The starting design was a 67-residue minibinder, modelled with two helices lying against the autoproteolytic subunit of bacterial DNA polymerase V, an error-prone translesion polymerase.

Target sequence: MHVIKLSELPFGPALPLFGDRIAAGFPSPAQDYVEQRINLNDVCVQHPAATYFVRVCGDSMVDASINDGDLVVVDSSLQARHGDIVIAAIGGDFTIKRLQTTPRPALLPMNARYAPIYLNPAEQLDIFGVVTYVIHALR

Starting binder: RVTARQIHRLMRLLPKQYRKLYRLEDQYRAEGGGGNPPLLREIQELYREVMRNRAEFFRLFREYMAQ

Modelled complex:
Amino acid sequence: MHVIKLSELPFGPALPLFGDRIAAGFPSPAQDYVEQRINLNDVCVQHPAATYFVRVCGDSMVDASINDGDLVVVDSSLQARHGDIVIAAIGGDFTIKRLQTTPRPALLPMNARYAPIYLNPAEQLDIFGVVTYVIHALR
Amino acid sequence: RVTARQIHRLMRLLPKQYRKLYRLEDQYRAEGGGGNPPLLREIQELYREVMRNRAEFFRLFREYMAQ
């Protein structure tokens, strides 16, 4: 994964959140169902000072539904745990991988075409943050 | 010339500072928010330090990517 642009979160307007589920096929009239307004940052961002947007480059995480060009929300205040998707630095390069702590410490691609990166005890792993959301554009 | 070592120092430091900052903020809220001026000062000082380090991280990262 190439290291991509990090951004601070912009403040944006509150947007409507519909209170009823929209059935597949035919939407309900939106105005009749607006129960509250939200800022998307309020949904995705628990720790604004520690939160970053990272643009994904490459296809090493496609089996986790993270594709080239996707935007991920990264929270650097979280302690990474086994199974978390993380942004990490190893060998001077940033990467997005799944953290494995057992049975052997590793950074796992979520794509069978790529090899795991196994970590030896002397090797320093710098975890930048835990990926909490993926924003995948459909258009 | 910006090196990966300079960036990695902040990558290690900032997560630890963020976790401390939010732990202290949680403590301040749990105590009712007004009865611990030394804790409030510690939070304010750490927040300023975090924001300086965050700004330096973005600066270094941008310069490194431009090389």

On the binder's first helix, Met11 rested on target Ala89, Phe94 and Phe128, and Arg12 formed a salt bridge with target Asp126. Further along, Tyr18, Arg19 and Tyr22 gathered around target Ser77. The second helix brought Arg54, Phe57 and Phe58 against target Tyr52, and Phe61 against target Val3 and Phe94. All structures and binding effects described here were predicted by computation, and none was measured.

Round 1 introduced A4Y, and the variant's predicted hold on the target was firmer than the starting design's. Alanine had only grazed target Gly92. Tyrosine reached across target Ala89, Gly92 and Phe94 and hydrogen-bonded to Asp126, which also gained a bond from binder His8. The ring probably covered surface that a methyl group could not reach. This variant became the parent sequence, the best design so far and the basis for further mutations.

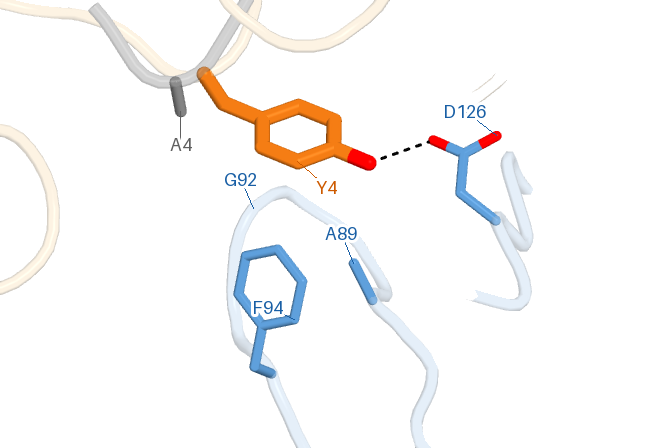
A4Y beside target Ala89, Gly92, Phe94 and Asp126, with the old side chain in gray, the new one in orange and the target's residues in blue. Here and below, any dashes link polar atoms that lie close in one sampled model; the text goes by what most predictions agree on, which may be fewer bonds.

In round 2, according to the structural model, R54M greatly decreased binding. The second-helix arginine had packed against target Tyr52 and hydrogen-bonded to it and to the backbone of Ser7, Ala49 and Thr51. Methionine's side chain cannot donate such bonds, which may explain why no reliable complex emerged. Arg54 stayed.

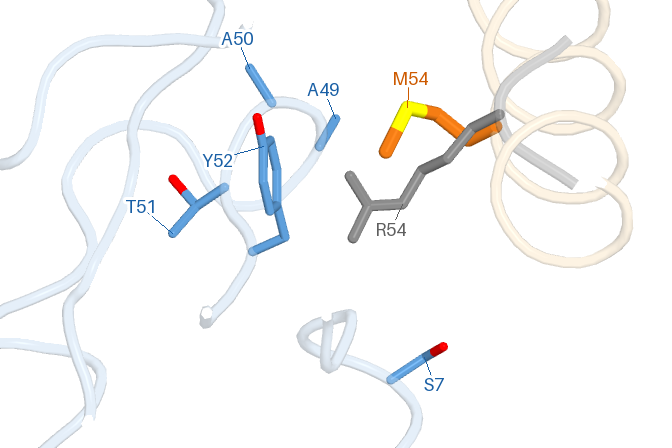
R54M among target Ser7, Ala49, Thr51 and Tyr52.

Following R19K in round 3, the target was expected to be bound less well than by the parent sequence. Arginine had leaned from the first helix onto target Ser77, whereas the lysine variant could not be placed with confidence and was dropped. Since the charge was preserved, the broad, flat guanidinium group may have been what mattered.

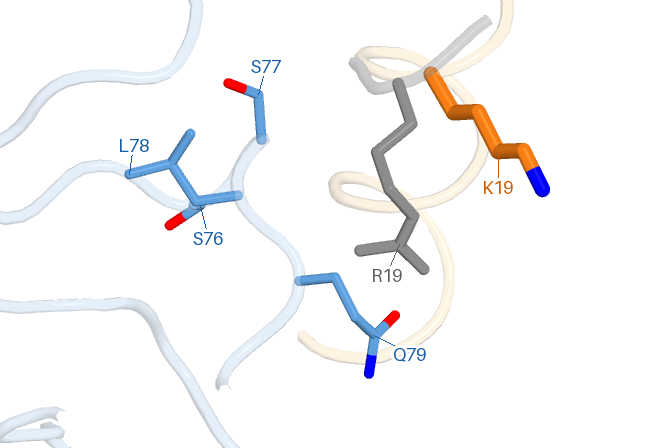
R19K next to target Ser76, Ser77, Leu78 and Gln79.

Round 4 tested F57Y, whose modelled hold was far looser than that of the parent sequence. Binder Phe57 had nestled against the rings of target Tyr52 and Phe128. The variant had no dependable pose, but an added hydroxyl could plausibly have crowded this site or been buried without a partner. It was not kept.

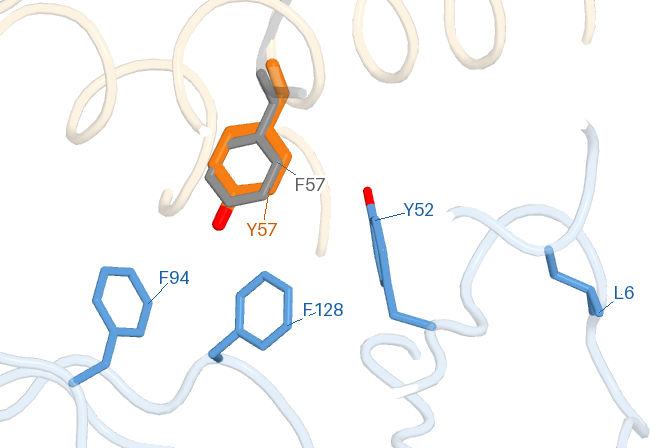
F57Y with target Leu6, Tyr52, Phe94 and Phe128.

The model indicated that F57H, in round 5, decreased binding. Histidine offered target Tyr52 and Phe128 a smaller, more polar ring, and again the binder's placement was uncertain. Taken together, the two replacements suggested a preference for a wholly nonpolar ring, and Phe57 remained.

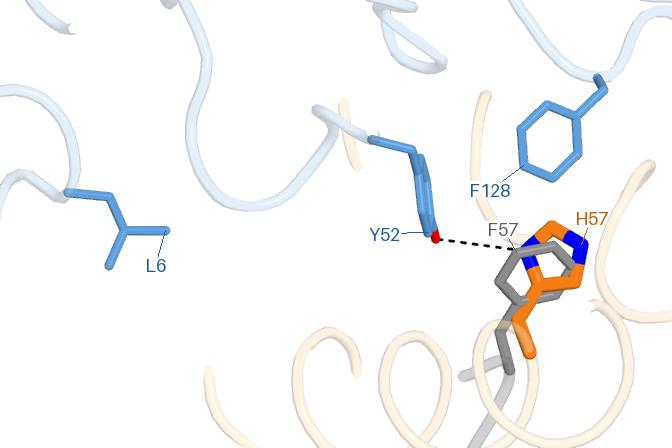
F57H with target Leu6, Tyr52 and Phe128.

After Y18H in round 6, the target was predicted to be bound better than by the parent sequence. This first-helix histidine kept tyrosine's contacts with target Ala50, Ser76 and Ser77 and a hydrogen bond to Tyr52, while giving up both packing and a backbone bond at Ala49. Elsewhere, binder Pro15 met target Phe128 and binder Phe57 met target Leu6, although binder Tyr4 lost its bond to target Asp126. The smaller ring may have let the helices settle differently. Y18H was carried forward.

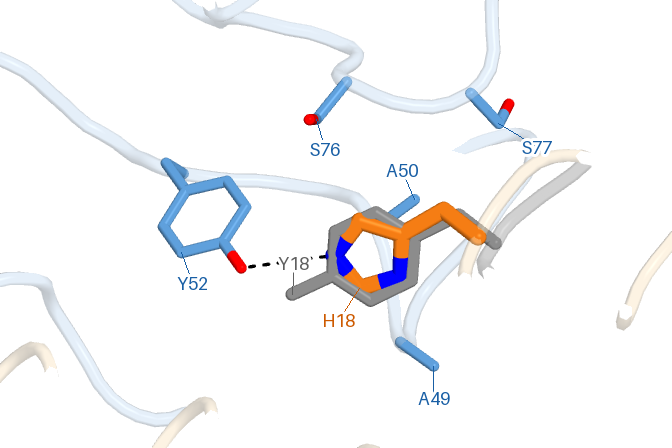
Y18H amid target Ala49, Ala50, Tyr52, Ser76 and Ser77.

Judged against the new parent sequence, the Y4L variant of round 7 had a looser computed hold. Tyrosine had covered target Gly92 and Phe94, but leucine reached only Gly92. Hydrophobic character alone apparently did not replace the length and flat face of the ring, so Tyr4 was retained.

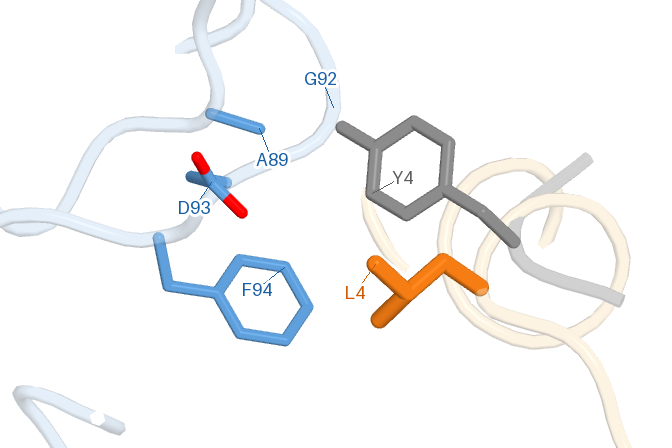
Y4L near target Ala89, Gly92, Asp93 and Phe94.

In round 8, L14R sharply reduced binding in the model. The first-helix leucine had made only glancing contact with target Tyr52, Ser76 and Phe128, yet the arginine variant found no convincing pose and was discarded. A long, charged side chain was probably hard to accommodate beside these aromatic residues, however little leucine itself touched them.

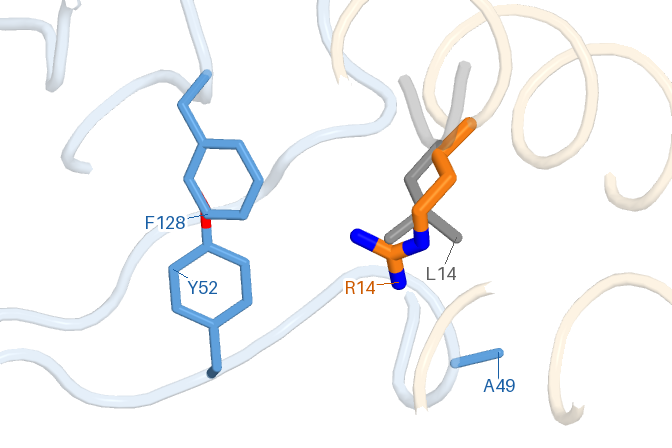
L14R facing target Ala49, Tyr52 and Phe128.

Round 9 combined M11R and R62E, after which the target was expected to be bound far worse than by the parent sequence. Binder Met11 had lain on target Ala89, Phe94 and Phe128, while Arg62, on the second helix, had no lasting partner. The variant could not be reliably positioned. Burying a charge at position 11 seemed the likelier cause, but the two effects were not separated, and neither mutation was kept.

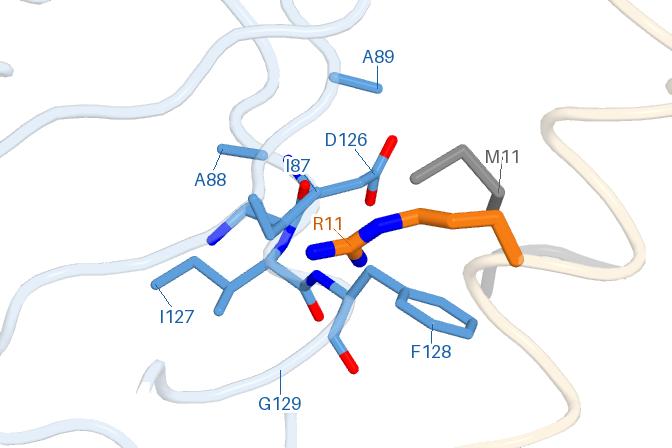
M11R, with the variant laid onto the earlier design's pose, near target Ile87, Ala89, Asp126 and Phe128.

Round 10 paired I7V with F58I and gave a firmer predicted hold than the parent sequence. On the first helix, valine preserved the contact with target Phe94. On the second, isoleucine stayed against target Tyr52 but lost phenylalanine's contact with Leu6. Binder Met11 now reached target Ile87, and binder Tyr64 reached target Phe94. The smaller side chains may have allowed their neighbours a closer approach, though neither could be credited alone. Both were adopted.

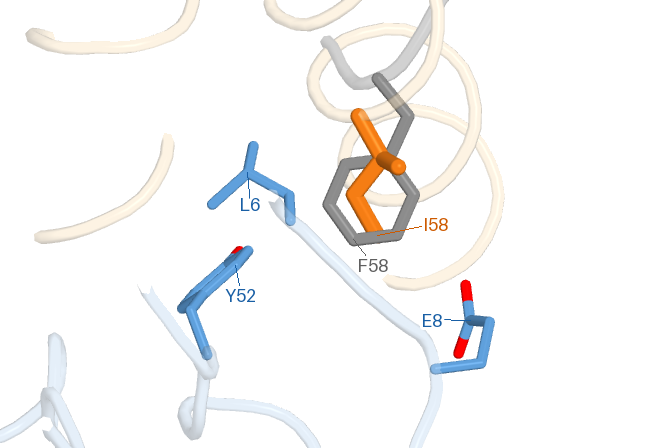
F58I alongside target Leu6, Glu8 and Tyr52.

Round 11 returned to R54M in this new background, and the model showed a large decrease in binding. Arginine had formed a salt bridge with target Glu8 and hydrogen bonds to the backbone of Ala49 and Thr51. Methionine merely lay against target Ala50, Thr51 and Tyr52. The binder shifted, and its Val7 and Met11 lost contacts even as its Tyr4 gained some. Arg54 was kept, its polar bonds apparently helping to set the whole binder's position.

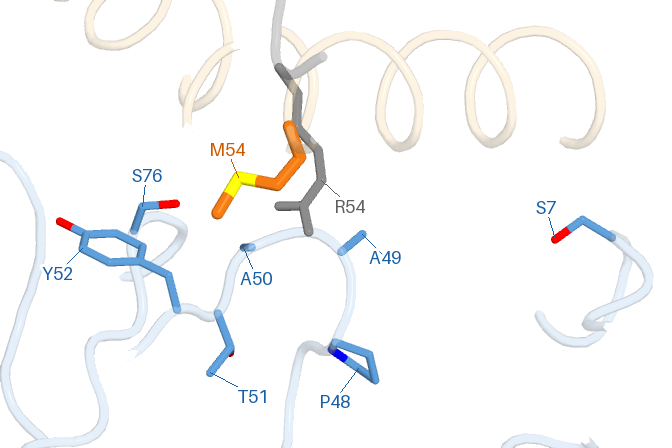
R54M near target Pro48, Ala49, Ala50, Thr51 and Tyr52.

With Y4S in round 12, predicted binding fell below that of the parent sequence. Serine scarcely reached target Gly92 and lost the contact with Phe94, while binder His8 lost its hydrogen bond to target Asp126. A hydroxyl on a short side chain seemed no substitute for the aromatic ring, and Tyr4 stayed.

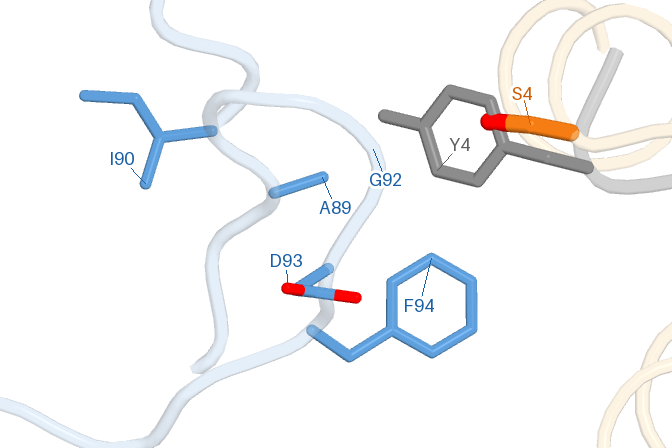
Y4S beside target Ala89, Gly92 and Phe94.

The F61G variant of round 13 had a much looser modelled grip than the parent sequence. Removing this second-helix ring abolished its packing against target Val3 and Phe94, leaving only a faint touch on Leu6. Binder Met65 gained contact with target Phe94 without making up the loss. Glycine may also have destabilized the helix, and the mutation was set aside.

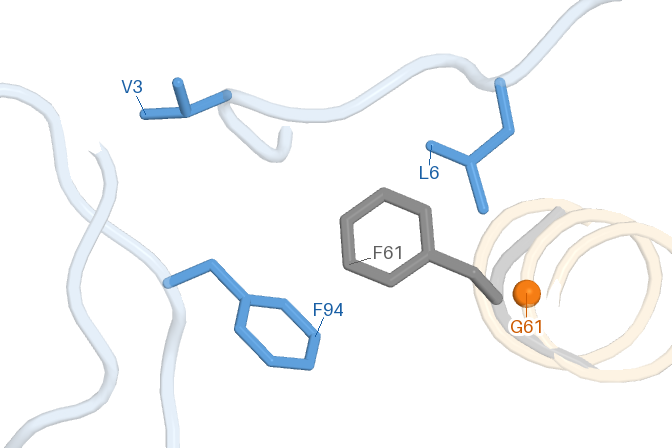
F61G opposite target Val3, Leu6 and Phe94.

According to the model, M51Y and R62K together left binding essentially unaffected in round 14. Both lay on the second helix. Tyrosine rested on target Ala49 just as methionine had, its ring finding no new partner, and lysine only brushed target Leu6. The parent sequence stood.

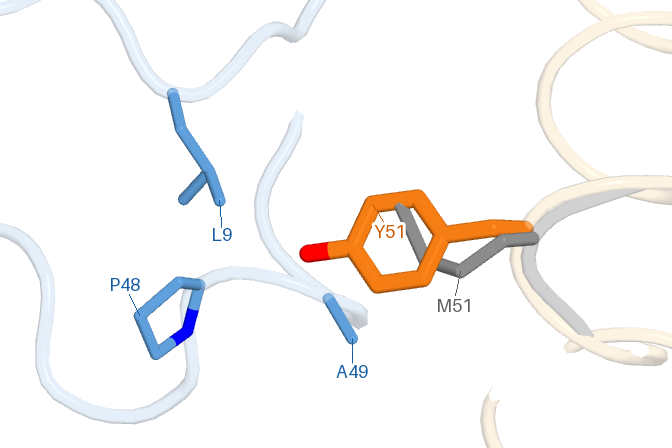
M51Y by target Leu9, Pro48 and Ala49.

Following R62N in round 15, the target was expected to be bound better than by the parent sequence. Arginine had lacked a steady contact and asparagine only skimmed target Lys5, so the contacts did not readily explain the gain. Removing a positive charge near that lysine may have helped. R62N was carried forward.

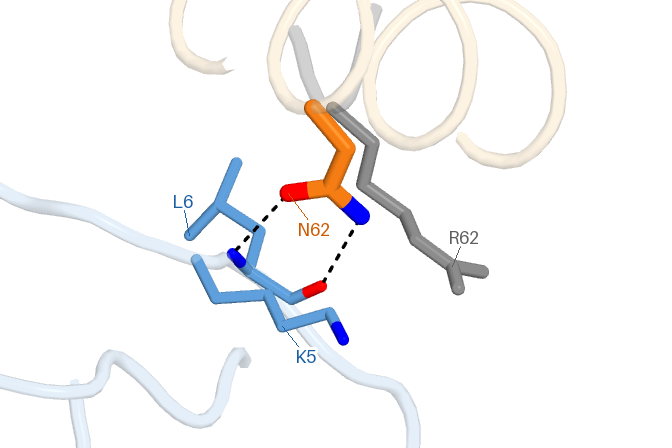
R62N near target Lys5 and Leu6.

In round 16, the computed hold of the R12H variant was neither clearly firmer nor looser than that of the parent sequence. Histidine still lay against target Asp126, with a hydrogen bond in place of arginine's salt bridge. This suggested that a polar partner could serve the aspartate without a full charge. Arg12 was left in place.

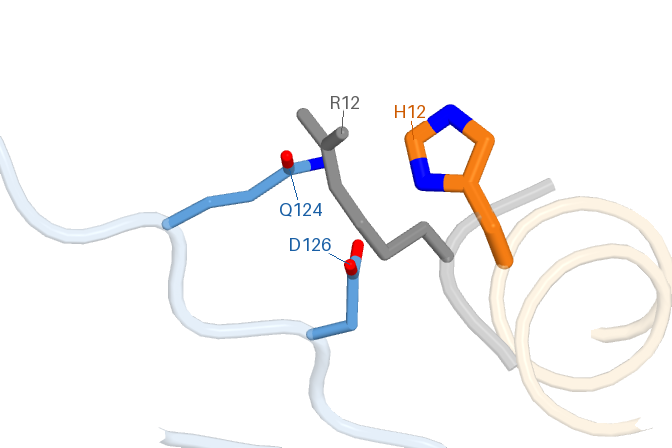
R12H with target Gln124 and Asp126.

Round 17 brought M11F together with the reversion H18Y, and modelled binding was about unchanged. Phenylalanine kept methionine's contacts and added target Asp126. Tyrosine regained its bond to the backbone of target Ala49, but binder Tyr22 lost its own bond there, and binder Met51 lost contact with the same residue. The mutations could have been individually neutral or could have cancelled, and the pair was not adopted.

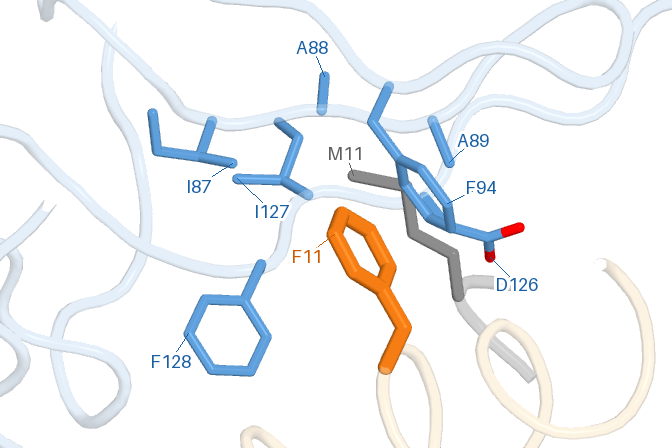
M11F in the double variant, with target Ile87, Ala89, Phe94, Asp126 and Phe128.

After M11F alone in round 18, the target was predicted to be bound better than by the parent sequence. The ring spread over target Ile87, Ala88, Ala89, Phe94, Asp126 and Phe128, and binder Leu14 came to rest on target Phe128. A broad, rigid side chain probably filled this largely nonpolar patch better than methionine. The result also implied that H18Y had offset the benefit in the previous round. M11F was kept.

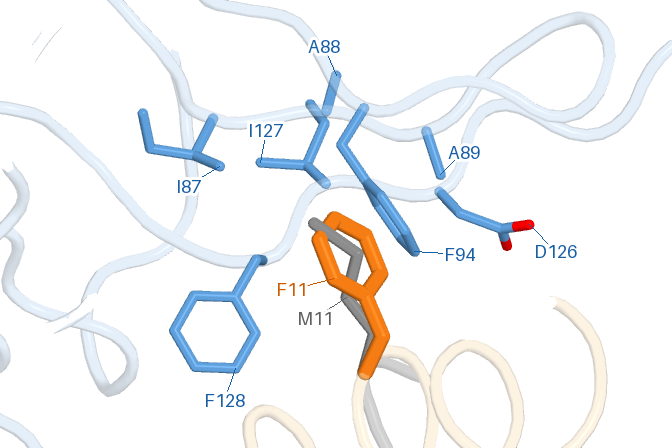
M11F as a single mutation, with target Ile87, Ala89, Phe94, Asp126 and Phe128.

That variant was the best design overall. It carried A4Y, I7V, M11F, Y18H, F58I and R62N, and was predicted to bind far better than the starting design.

Final binder: RVTYRQVHRLFRLLPKQHRKLYRLEDQYRAEGGGGNPPLLREIQELYREVMRNRAEFIRLFNEYMAQ

Its interface was modelled with confidence. In this complex, binder Asn62 lay against target Val3 and hydrogen-bonded to its backbone, an interaction not seen when the asparagine was introduced.

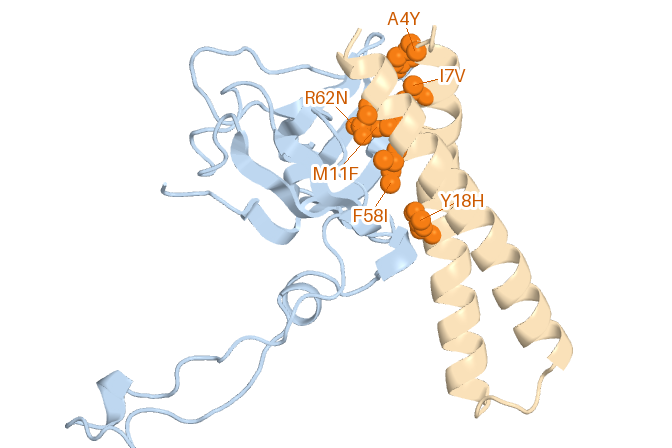
The final complex, with the target in pale blue, the binder in pale orange and the side chains that differ from the start as orange spheres.

The predictions favored a binder that covered the target's nonpolar strand surface with rings: Phe11 over target Ile87, Ala89, Phe94 and Phe128, Phe57 against target Tyr52 and Phe128, and Tyr4 and Phe61 around target Phe94. Among the polar positions, they favored Arg54 for bonding to the backbone of target Ala49 and Thr51, histidine over tyrosine at binder position 18, and arginine over lysine at 19. Either arginine or histidine at binder position 12 suited target Asp126. The binder's smaller Val7 and Ile58 were favored as a pair, as was a neutral Asn62 at the edge of the interface.

The changes to avoid in the binder, on the same predictions, were removing the rings at positions 4 and 61, adding polarity at 57, replacing the hydrogen-bond donors at 54 with a nonpolar side chain, and pushing arginine toward the aromatic patch from position 14 or, less certainly, from position 11.